The target is dynein light chain Tctex-type 1 from Spirurina.

Target sequence: MMSDTYPVENSASHLVPLSQEVQTISKEALDNIIGNSPYWHVTTNQWSQQAVETITTNLVKLNKPYKYIVTCVIMQTNTGAGLSVSSTCYWDKATDLSFTVRWENKAVVTIVNVFAVAI

Starting minibinder sequence: SKALIKEAQKKLQEFAEKVVEAAKEEPDDDEPTVKKLDPHFTVKDDDDDDEITISPAAQIYTPPGSKKKDEDLVIVFTLTQNN

Backbone model:
């Protein structure tokens, strides 16, 4: 059957596999969509749309019993006014999950939020 | 400026509320639904050469036979001025 399935690195607590899958899916999508491209506001609008579509599609492929709410917010990394964007999503249900992935390169900072609502 | 940040924050929060409302809509019982919120809105302020361009998007997937609305869902975006 198996003796050594997959360690949760001996922490004795469960690491939610969905959290790692969300992080991997999101970062790979953003790497592929944005990469090292320079900032341009027209393309950042396209990037955010492509990101939520790609991330959602790959989450659905996991075939888990969740409703997904995926948001992606992209902002230029360094504005002349020293501004940055932070995204905080509040979540009050004990059975539902919320994940935040921050992705950043020289041109943009990107915040992905995934809410997984248990069905 | 503070007016720029306040306007950008307001538009981000309006986007967040639209996402929450879309997530609360009841789906058809037997069909998965996908709802996409990509109004192509960008938040800018050019009053004094300051510019904040923020490109939000959202997509909501509801599997078939899905359940009740999320009455407790709250989404808040915070635009922070760095040092």
């Amino acid at each position: 059957m198996m003796s050594d399935t997959y360690p949760v690195e001996n922490s004795a607590s469960h690491l939610v596999p969905l959290s790692q899958e969300v992080q991997t899916i999101s970062k790979e999508a953003l790497d592929n969509i944005i990469g090292n491209s320079p900032y341009w506001h027209v393309t950042t609008n396209q990037w955010s749309q492509q990101a939520v579509e790609t991330i959602t599609t790959n989450l659905v492929k996991l075939n888990k019993p969740y409703k997904y709410i995926v948001t992606c917010v992209i902002m230029q990394t360094n504005t002349g006014a020293g501004l940055s964007v932070s995204s905080t999503c509040y979540w009050d249900k004990a059975t539902d999950l919320s994940f935040t992935v921050r992705w950043e390169n020289k041109a943009v900072v990107t915040i992905v939020n995934v809410f997984a609502v248990a069905i | 400026s503070k007016a720029l940040i306040k306007e950008a924050q307001k538009k981000l929060q309006e986007f967040a509320e639209k996402v929450v409302e879309a997530a609360k809509e009841e789906p058809d019982d037997d069909e998965p639904t996908v709802k996409k919120l990509d109004p192509h809105f960008t938040v800018k302020d050019d009053d004094d050469d300051d510019e904040i361009t923020i490109s939000p998007a959202a997509q909501i997937y509801t599997p078939p036979g899905s359940k009740k609305k999320d009455e407790d869902l709250v989404i808040v975006f915070t635009l922070t001025q760095n040092n």

All structures and outcomes here are computed predictions, and none has been tested experimentally.

## Round 1: Lys44 and Ala57

What do p.Lys44Arg and p.Ala57Ile do to the binder? Lys44 makes no lasting target contact, while Ala57 sits against the target's helical Ser48, Gln49 and Val52 and pairs backbones with its Cys72.

Predicted affinity decreases, so the starting design remains the best design so far. Arg44 stays uninvolved and Ile57 keeps the same partners, but binder Asp38 loses target Gln49. The branched isoleucine may crowd the helix.

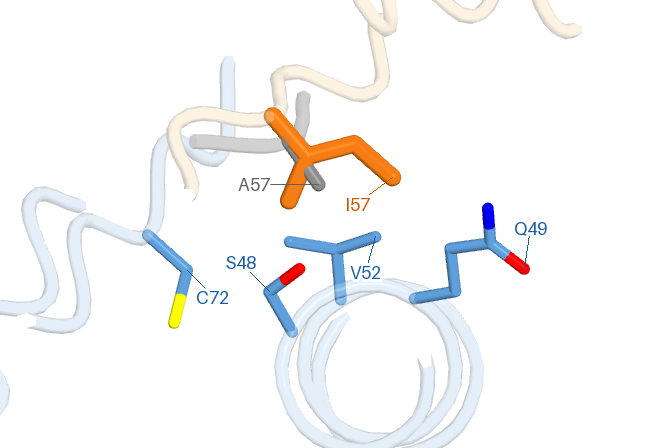
Binder edit p.Ala57Ile near target Ser48, Gln49, Val52 and Cys72, with the old side chain gray, the new one orange and target residues blue. Dashes in these pictures mark polar contacts in a single prediction; some don't hold up in repeat predictions, and the text doesn't count them.

## Round 2: Asp38 and Ala57

How does p.Ala57Ile fare alongside p.Asp38Glu? Binder Asp38, in a loop, rests against target Gln49.

The modelled interface deteriorates, and both edits are dropped. Glu38 only grazes Gln49, Ile57 presses on target Cys72, and binder Ser55 loses a hydrogen bond to target Ser48. Isoleucine is the common suspect in these rounds, though it is never tested alone.

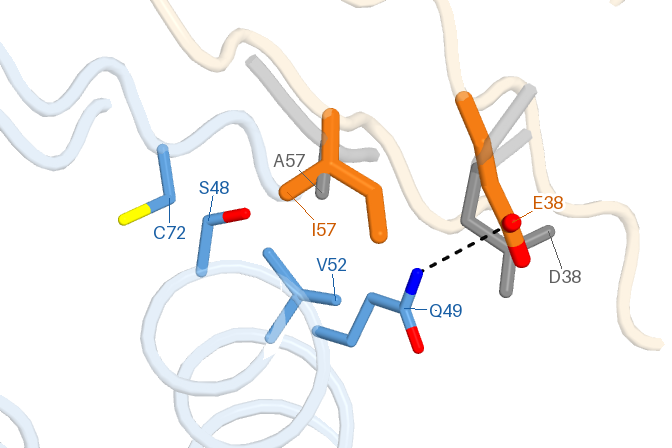
Edits p.Ala57Ile and p.Asp38Glu with target Ser48, Gln49, Val52 and Cys72.

## Round 3: Ser66 and Thr78

What follows from p.Ser66Val and p.Thr78Ala? The binder's loop residue Ser66 brushes target Ile119, and its strand residue Thr78 pairs backbones with target Ser86.

Computed binding holds level, and neither edit is kept. Val66 meets Ile119 more fully, while Ala78 pairs with target Ser84 instead. Binder Val74 also changes partners, suggesting that the strand slips along the target.

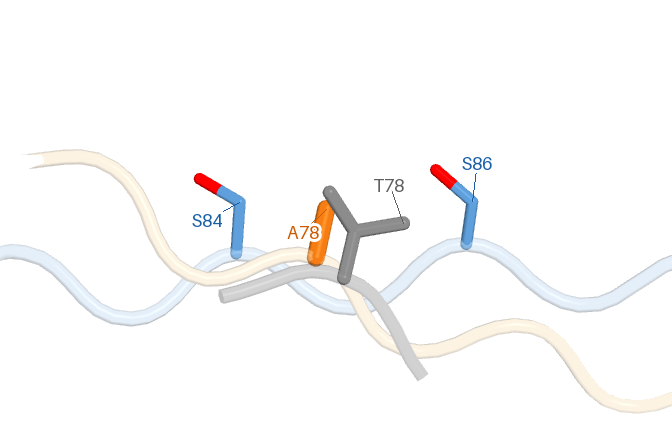
Edit p.Thr78Ala with target Ser84 and Ser86.

## Round 4: Lys36 and Asp70

Do p.Lys36Asp and p.Asp70Phe matter? Binder Lys36 forms a salt bridge with target Glu53, and Asp70 lies in a loop against target Val117.

The calculation has no real preference, so the starting design stays. Asp36 loses the bridge, while Phe70 reaches target Ile69, Trp91 and Val117. The added hydrophobic contact may offset the lost charge pair.

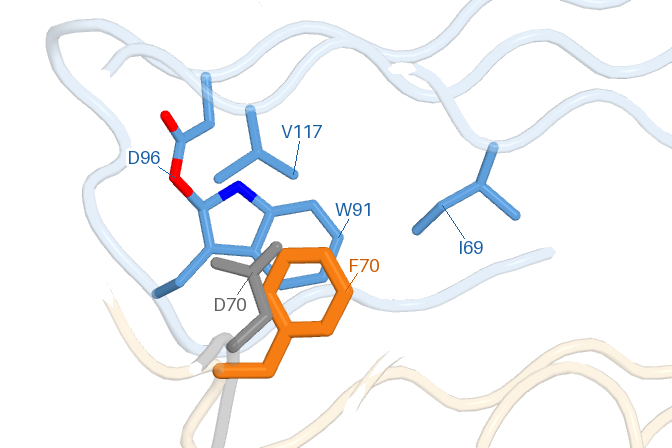
Edit p.Asp70Phe with target Ile69, Trp91, Asp96 and Val117.

## Round 5: Ile52

What does p.Ile52Val change? This binder strand position has only faint contact with target Met75 and Leu83.

Predicted affinity is essentially unchanged, and the edit is left behind. Val52 settles against Leu83, so either branched hydrophobic residue seems adequate.

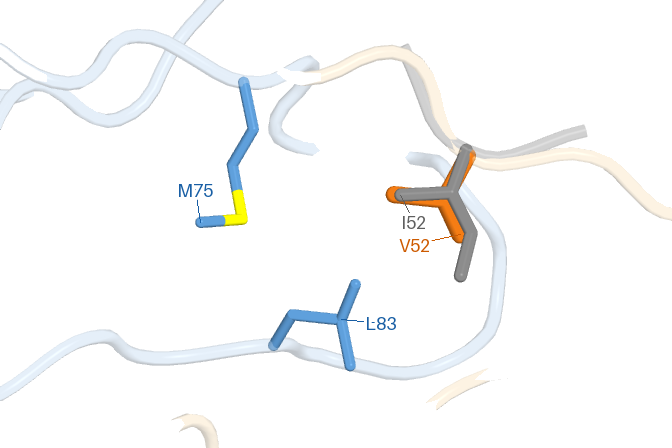
Edit p.Ile52Val with target Met75 and Leu83.

## Round 6: Lys68 and Gln81

What about p.Lys68Arg with p.Gln81Leu? The binder's loop residue Lys68 has no stable partner, and its strand residue Gln81 lies against target Leu83.

Computed binding goes up, making this the best design so far. Arg68 lies against target Trp91 and Ile119, forms a salt bridge with Asp96 and hydrogen-bonds to the Ala118 backbone. Leu81 touches both Met75 and Leu83 on the target. Arginine's flat, charged tip suits a mixed aromatic and acidic site, and leucine suits a greasy one, so either edit or both could be responsible.

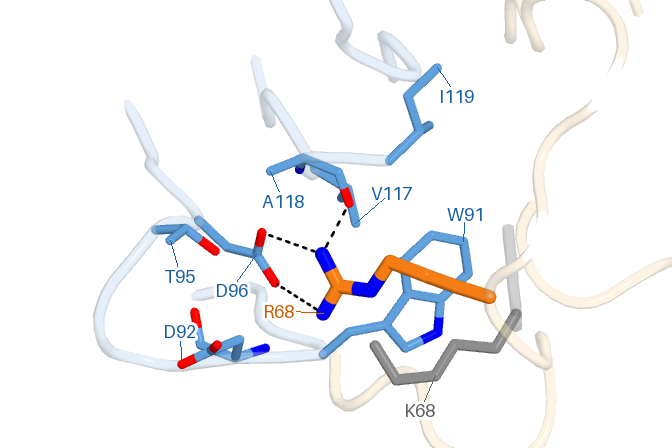
Edit p.Lys68Arg with target Trp91, Asp96, Ala118, Ile119 and their neighbors.

## Round 7: Phe77

How does the interface respond to p.Phe77Asp? Binder Phe77 now extends from its strand to target Thr71, Val85, Asn113 and Phe115.

The variant is inferior by the score and is discarded. Asp77 hydrogen-bonds to target Ser87 but gives up the ring's contacts. A small, charged group probably covers this partly hydrophobic surface poorly.

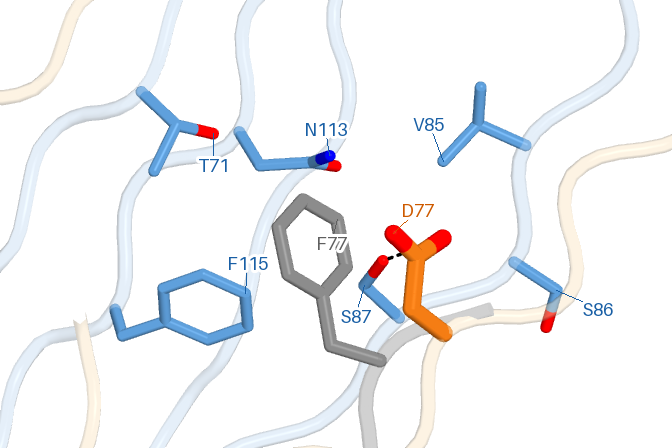
Edit p.Phe77Asp with target Thr71, Val85, Ser87, Asn113 and Phe115.

## Round 8: His40 and Tyr61

Where do p.His40Phe and p.Tyr61Arg lead? The binder's loop residue His40 hydrogen-bonds to target Asn45, while its strand residue Tyr61 touches target Val60 and Tyr68.

The modelled interface is about as good as before, and neither edit is adopted. Phe40 touches Asn45 without the hydrogen bond. Arg61 lies along target Thr56 and Val60 and retains backbone pairing with Tyr68, which may matter more than the ring.

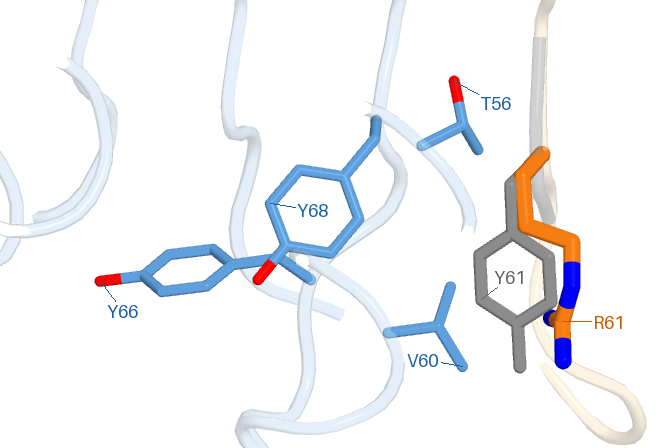
Edit p.Tyr61Arg with target Thr56, Val60, Tyr66 and Tyr68.

## Round 9: Phe77

What happens with p.Phe77Thr? It puts an uncharged residue in place of the binder ring that spans target Thr71, Val85, Asn113 and Phe115.

Predicted affinity decreases, so phenylalanine stays. Thr77 only skims target Val85, Ser86, Ser87 and Phe115. Together with the aspartate result, this suggests that the site needs hydrophobic bulk, and that avoiding charge is not enough.

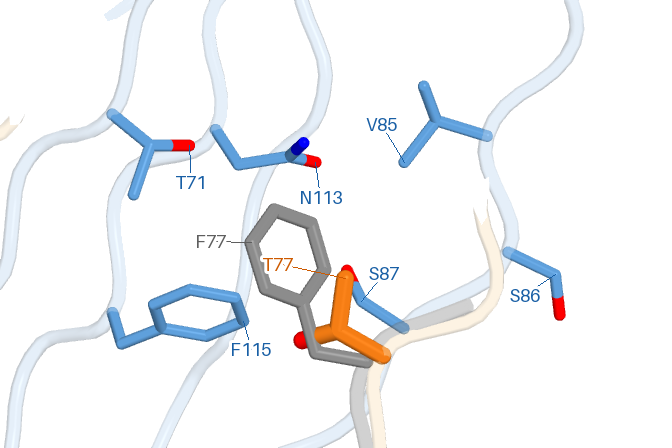
Edit p.Phe77Thr with target Thr71, Val85, Ser86, Ser87, Asn113 and Phe115.

## Round 10: Val19

Does p.Val19Ile make a difference? Val19, on the binder's first helix, rests against target Thr71.

The calculation disfavors it, and valine is retained. Ile19 makes only glancing contact with target Ile69 and Thr71, and binder Arg68 loses target Ile119. The extra carbon may disturb how the helix sits, though the contacts give no clear cause.

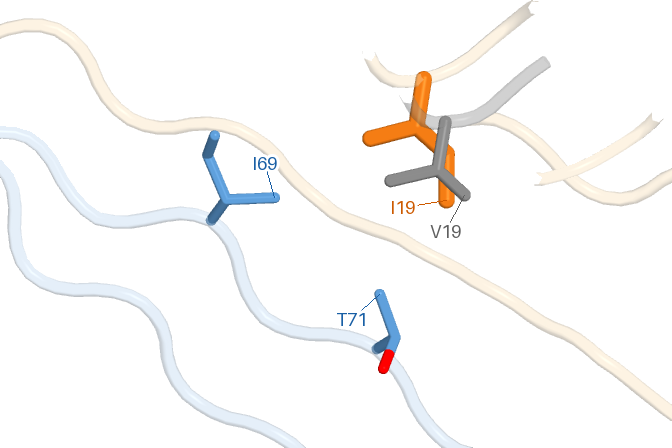
Edit p.Val19Ile with target Ile69 and Thr71.

## Round 11: Asp38

What is the effect of p.Asp38Ser? Binder Asp38 currently touches target Gln49 and hydrogen-bonds to it.

The modelled interface improves, and this becomes the best design so far. Ser38 still touches Gln49 but without that bond, and binder His40 and Ser55 lose hydrogen bonds to target Asn45. These contacts do not explain the gain, although a small, neutral residue may be easier to accommodate than an acid.

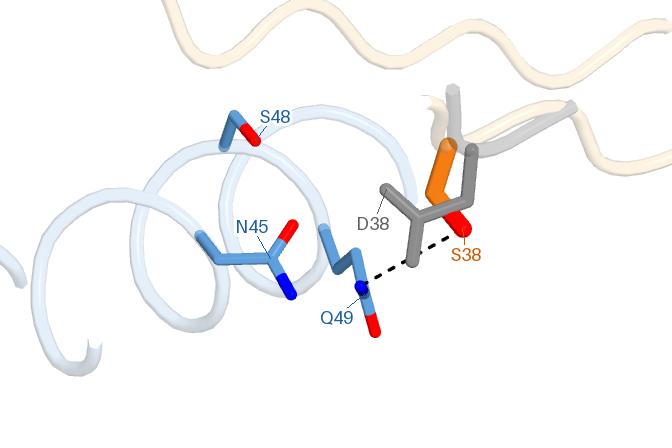
Edit p.Asp38Ser with target Asn45, Ser48 and Gln49.

## Round 12: Ile54 and Leu81

What comes of p.Ile54Met and p.Leu81Phe? Both binder strand residues touch target Met75, and Leu81 also meets target Leu83.

Computed binding goes down sharply, and the pair is rejected. Met54 contacts target Val73 instead, while Phe81 keeps only Leu83. Both have left Met75, suggesting that shape matters here as well as hydrophobicity, though the blame cannot be divided.

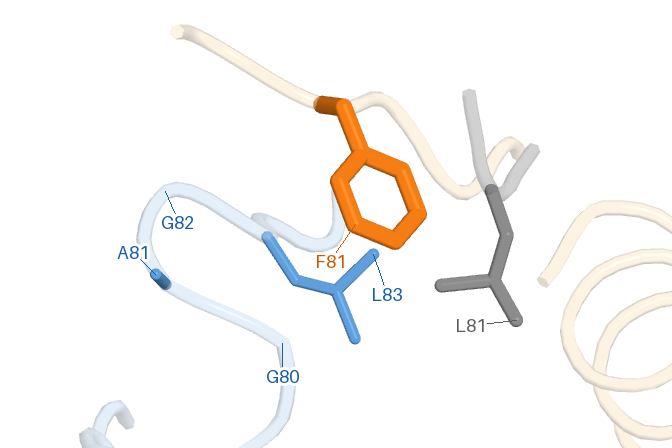
Edit p.Leu81Phe with target Gly80, Ala81, Gly82 and Leu83, the old binder overlaid on the new pose.

## Round 13: Asp72 and Asn82

How do p.Asp72Tyr and p.Asn82Phe perform? The binder's loop residue Asp72 grazes target Trp91. Its strand residue Asn82 pairs backbones with target Gly82 and hydrogen-bonds to Ser84.

This design is far inferior by the score and is set aside. Tyr72 finds target Tyr90, while Phe82 lies against target Ala81 and Gly82, loses the Ser84 bond and pairs with Gly80. One or both rings may push the strand out of register.

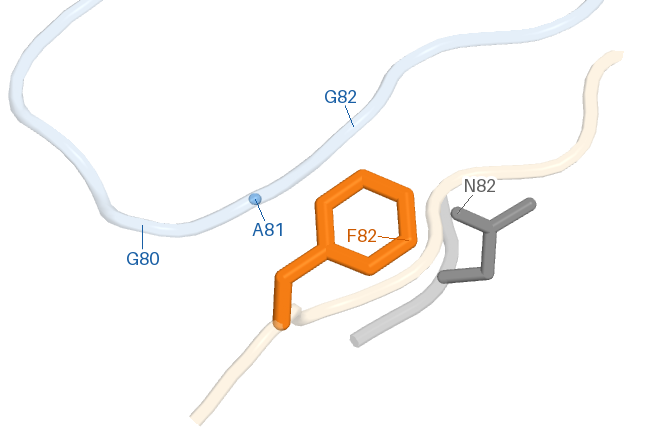
Edit p.Asn82Phe with target Gly80, Ala81 and Gly82, the old binder superimposed on the new pose.

## Round 14: Asp70 and Val74

What do p.Asp70Lys and p.Val74Phe bring? Binder Asp70 now has a salt bridge to target Lys67, and Val74 both touches target Tyr90 and pairs with its backbone.

Predicted affinity decreases, so neither is carried forward. Lys70 has no lasting partner, and Phe74 touches Tyr90 without the backbone pairing. Repulsion between the lysines, weakened strand pairing, or both could account for it.

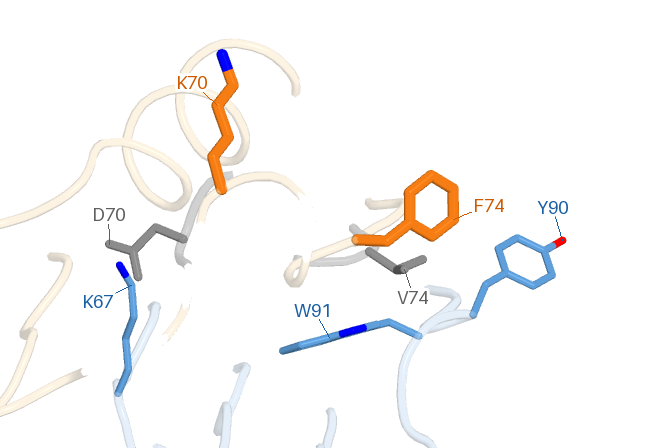
Edits p.Val74Phe and p.Asp70Lys with target Lys67, Tyr90 and Trp91.

## Round 15: Gln59 and Arg68

How do p.Gln59Ile and p.Arg68Ile play out? Binder Gln59 lies against target Val52 and hydrogen-bonds to Thr56 and the Glu53 backbone. Binder Arg68 engages target Trp91, Ala118 and Ile119.

The modelled interface deteriorates, and both edits are abandoned. Ile59 keeps its neighbors but cannot form side-chain hydrogen bonds, and Ile68 merely brushes target Lys67. Losing the long, polar side chains is the likely cost, though their effects are not separated.

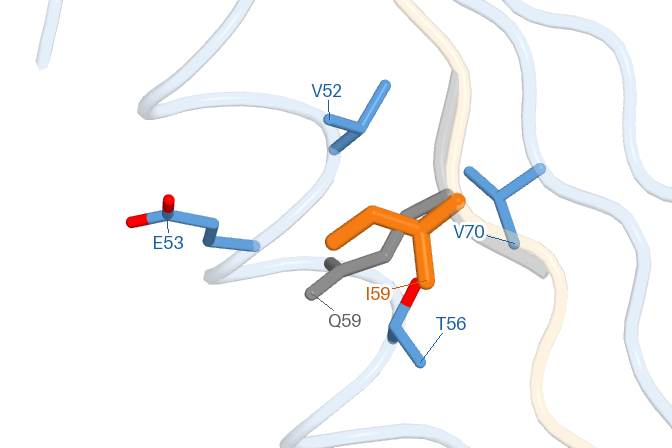
Edit p.Gln59Ile with target Val52, Glu53, Thr56 and Val70.

## Round 16: Asp70

What does p.Asp70Asn do by itself? It keeps the shape of the binder residue bridging to target Lys67 but removes its charge.

Computed binding hardly moves, and aspartate stays. Asn70 has only light contact with target Lys67 and Trp91. The salt bridge therefore seems dispensable, and its loss alone probably does not explain round 14.

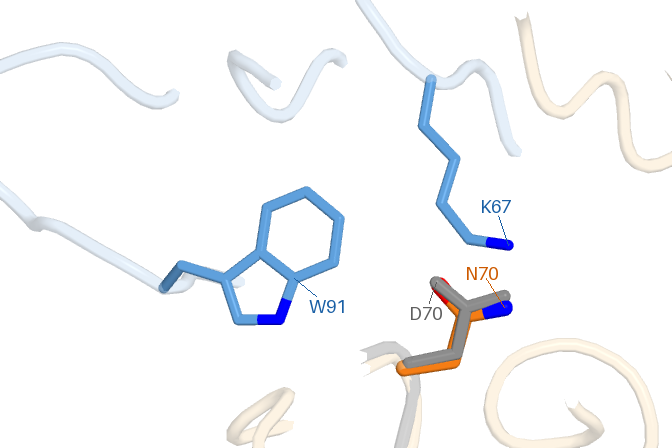
Edit p.Asp70Asn with target Lys67 and Trp91.

## Round 17: Ser55 and Leu73

What results from p.Ser55Arg and p.Leu73Phe? The binder's strand residue Ser55 hydrogen-bonds to target Thr44, Asn45 and Ser48. Its loop residue Leu73 nestles among target Cys89, Tyr90, Trp91 and Val117.

The calculation strongly disfavors the pair, which is dropped. Arg55 hydrogen-bonds to target Tyr39 and Asn45 but no longer to Thr44. Phe73 keeps Trp91 and gains target Ile69 while losing its other partners. Either larger side chain may be too bulky for its site.

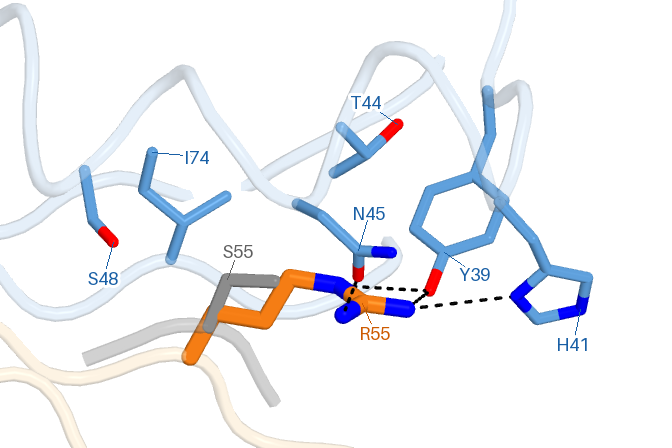
Edit p.Ser55Arg with target Tyr39, His41, Thr44, Asn45, Ser48 and Ile74.

## What this target wants

The best design overall comes from round 11 and carries p.Asp38Ser, p.Lys68Arg and p.Gln81Leu. It is far superior to the start by the score, with a confidently predicted interface.

Final sequence: SKALIKEAQKKLQEFAEKVVEAAKEEPDDDEPTVKKLSPHFTVKDDDDDDEITISPAAQIYTPPGSKRKDEDLVIVFTLTLNN

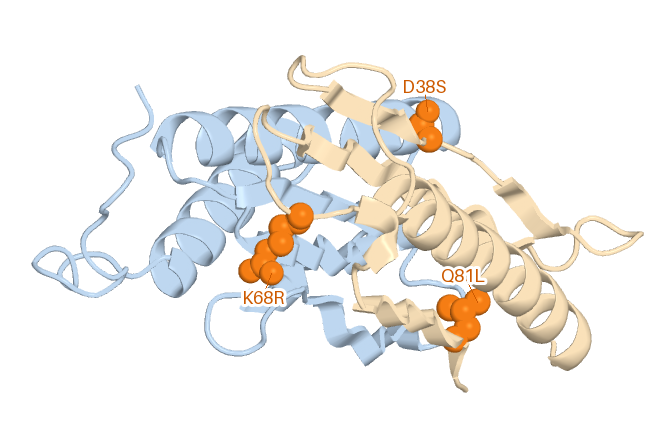
The final complex, with the target pale blue, the binder pale orange and side chains that differ from the start as orange spheres.

The predictions favor a binder whose strands pair with the target's, with binder Ser55 to Tyr61 running along target Ile74 to Tyr68, and binder Val74 to Asn82 along target Tyr90 to Gly82. The clearest side-chain preferences in the binder are a large hydrophobic ring at 77, valine over isoleucine at 19, and serine over aspartate at 38.

Paired edits suggest, less firmly, arginine at binder position 68 for the target's Trp91 region, and Ile54 and Leu81 for target Met75. They also support keeping the binder small at 55 and 57, able to hydrogen-bond at 59 and 82, and aliphatic at 73 and 74. Binder positions 40, 52, 61 and 70 appear more tolerant.

The calculations argue against small polar residues at 77 and against added bulk that disturbs strand pairing or displaces well-fitted hydrophobic contacts.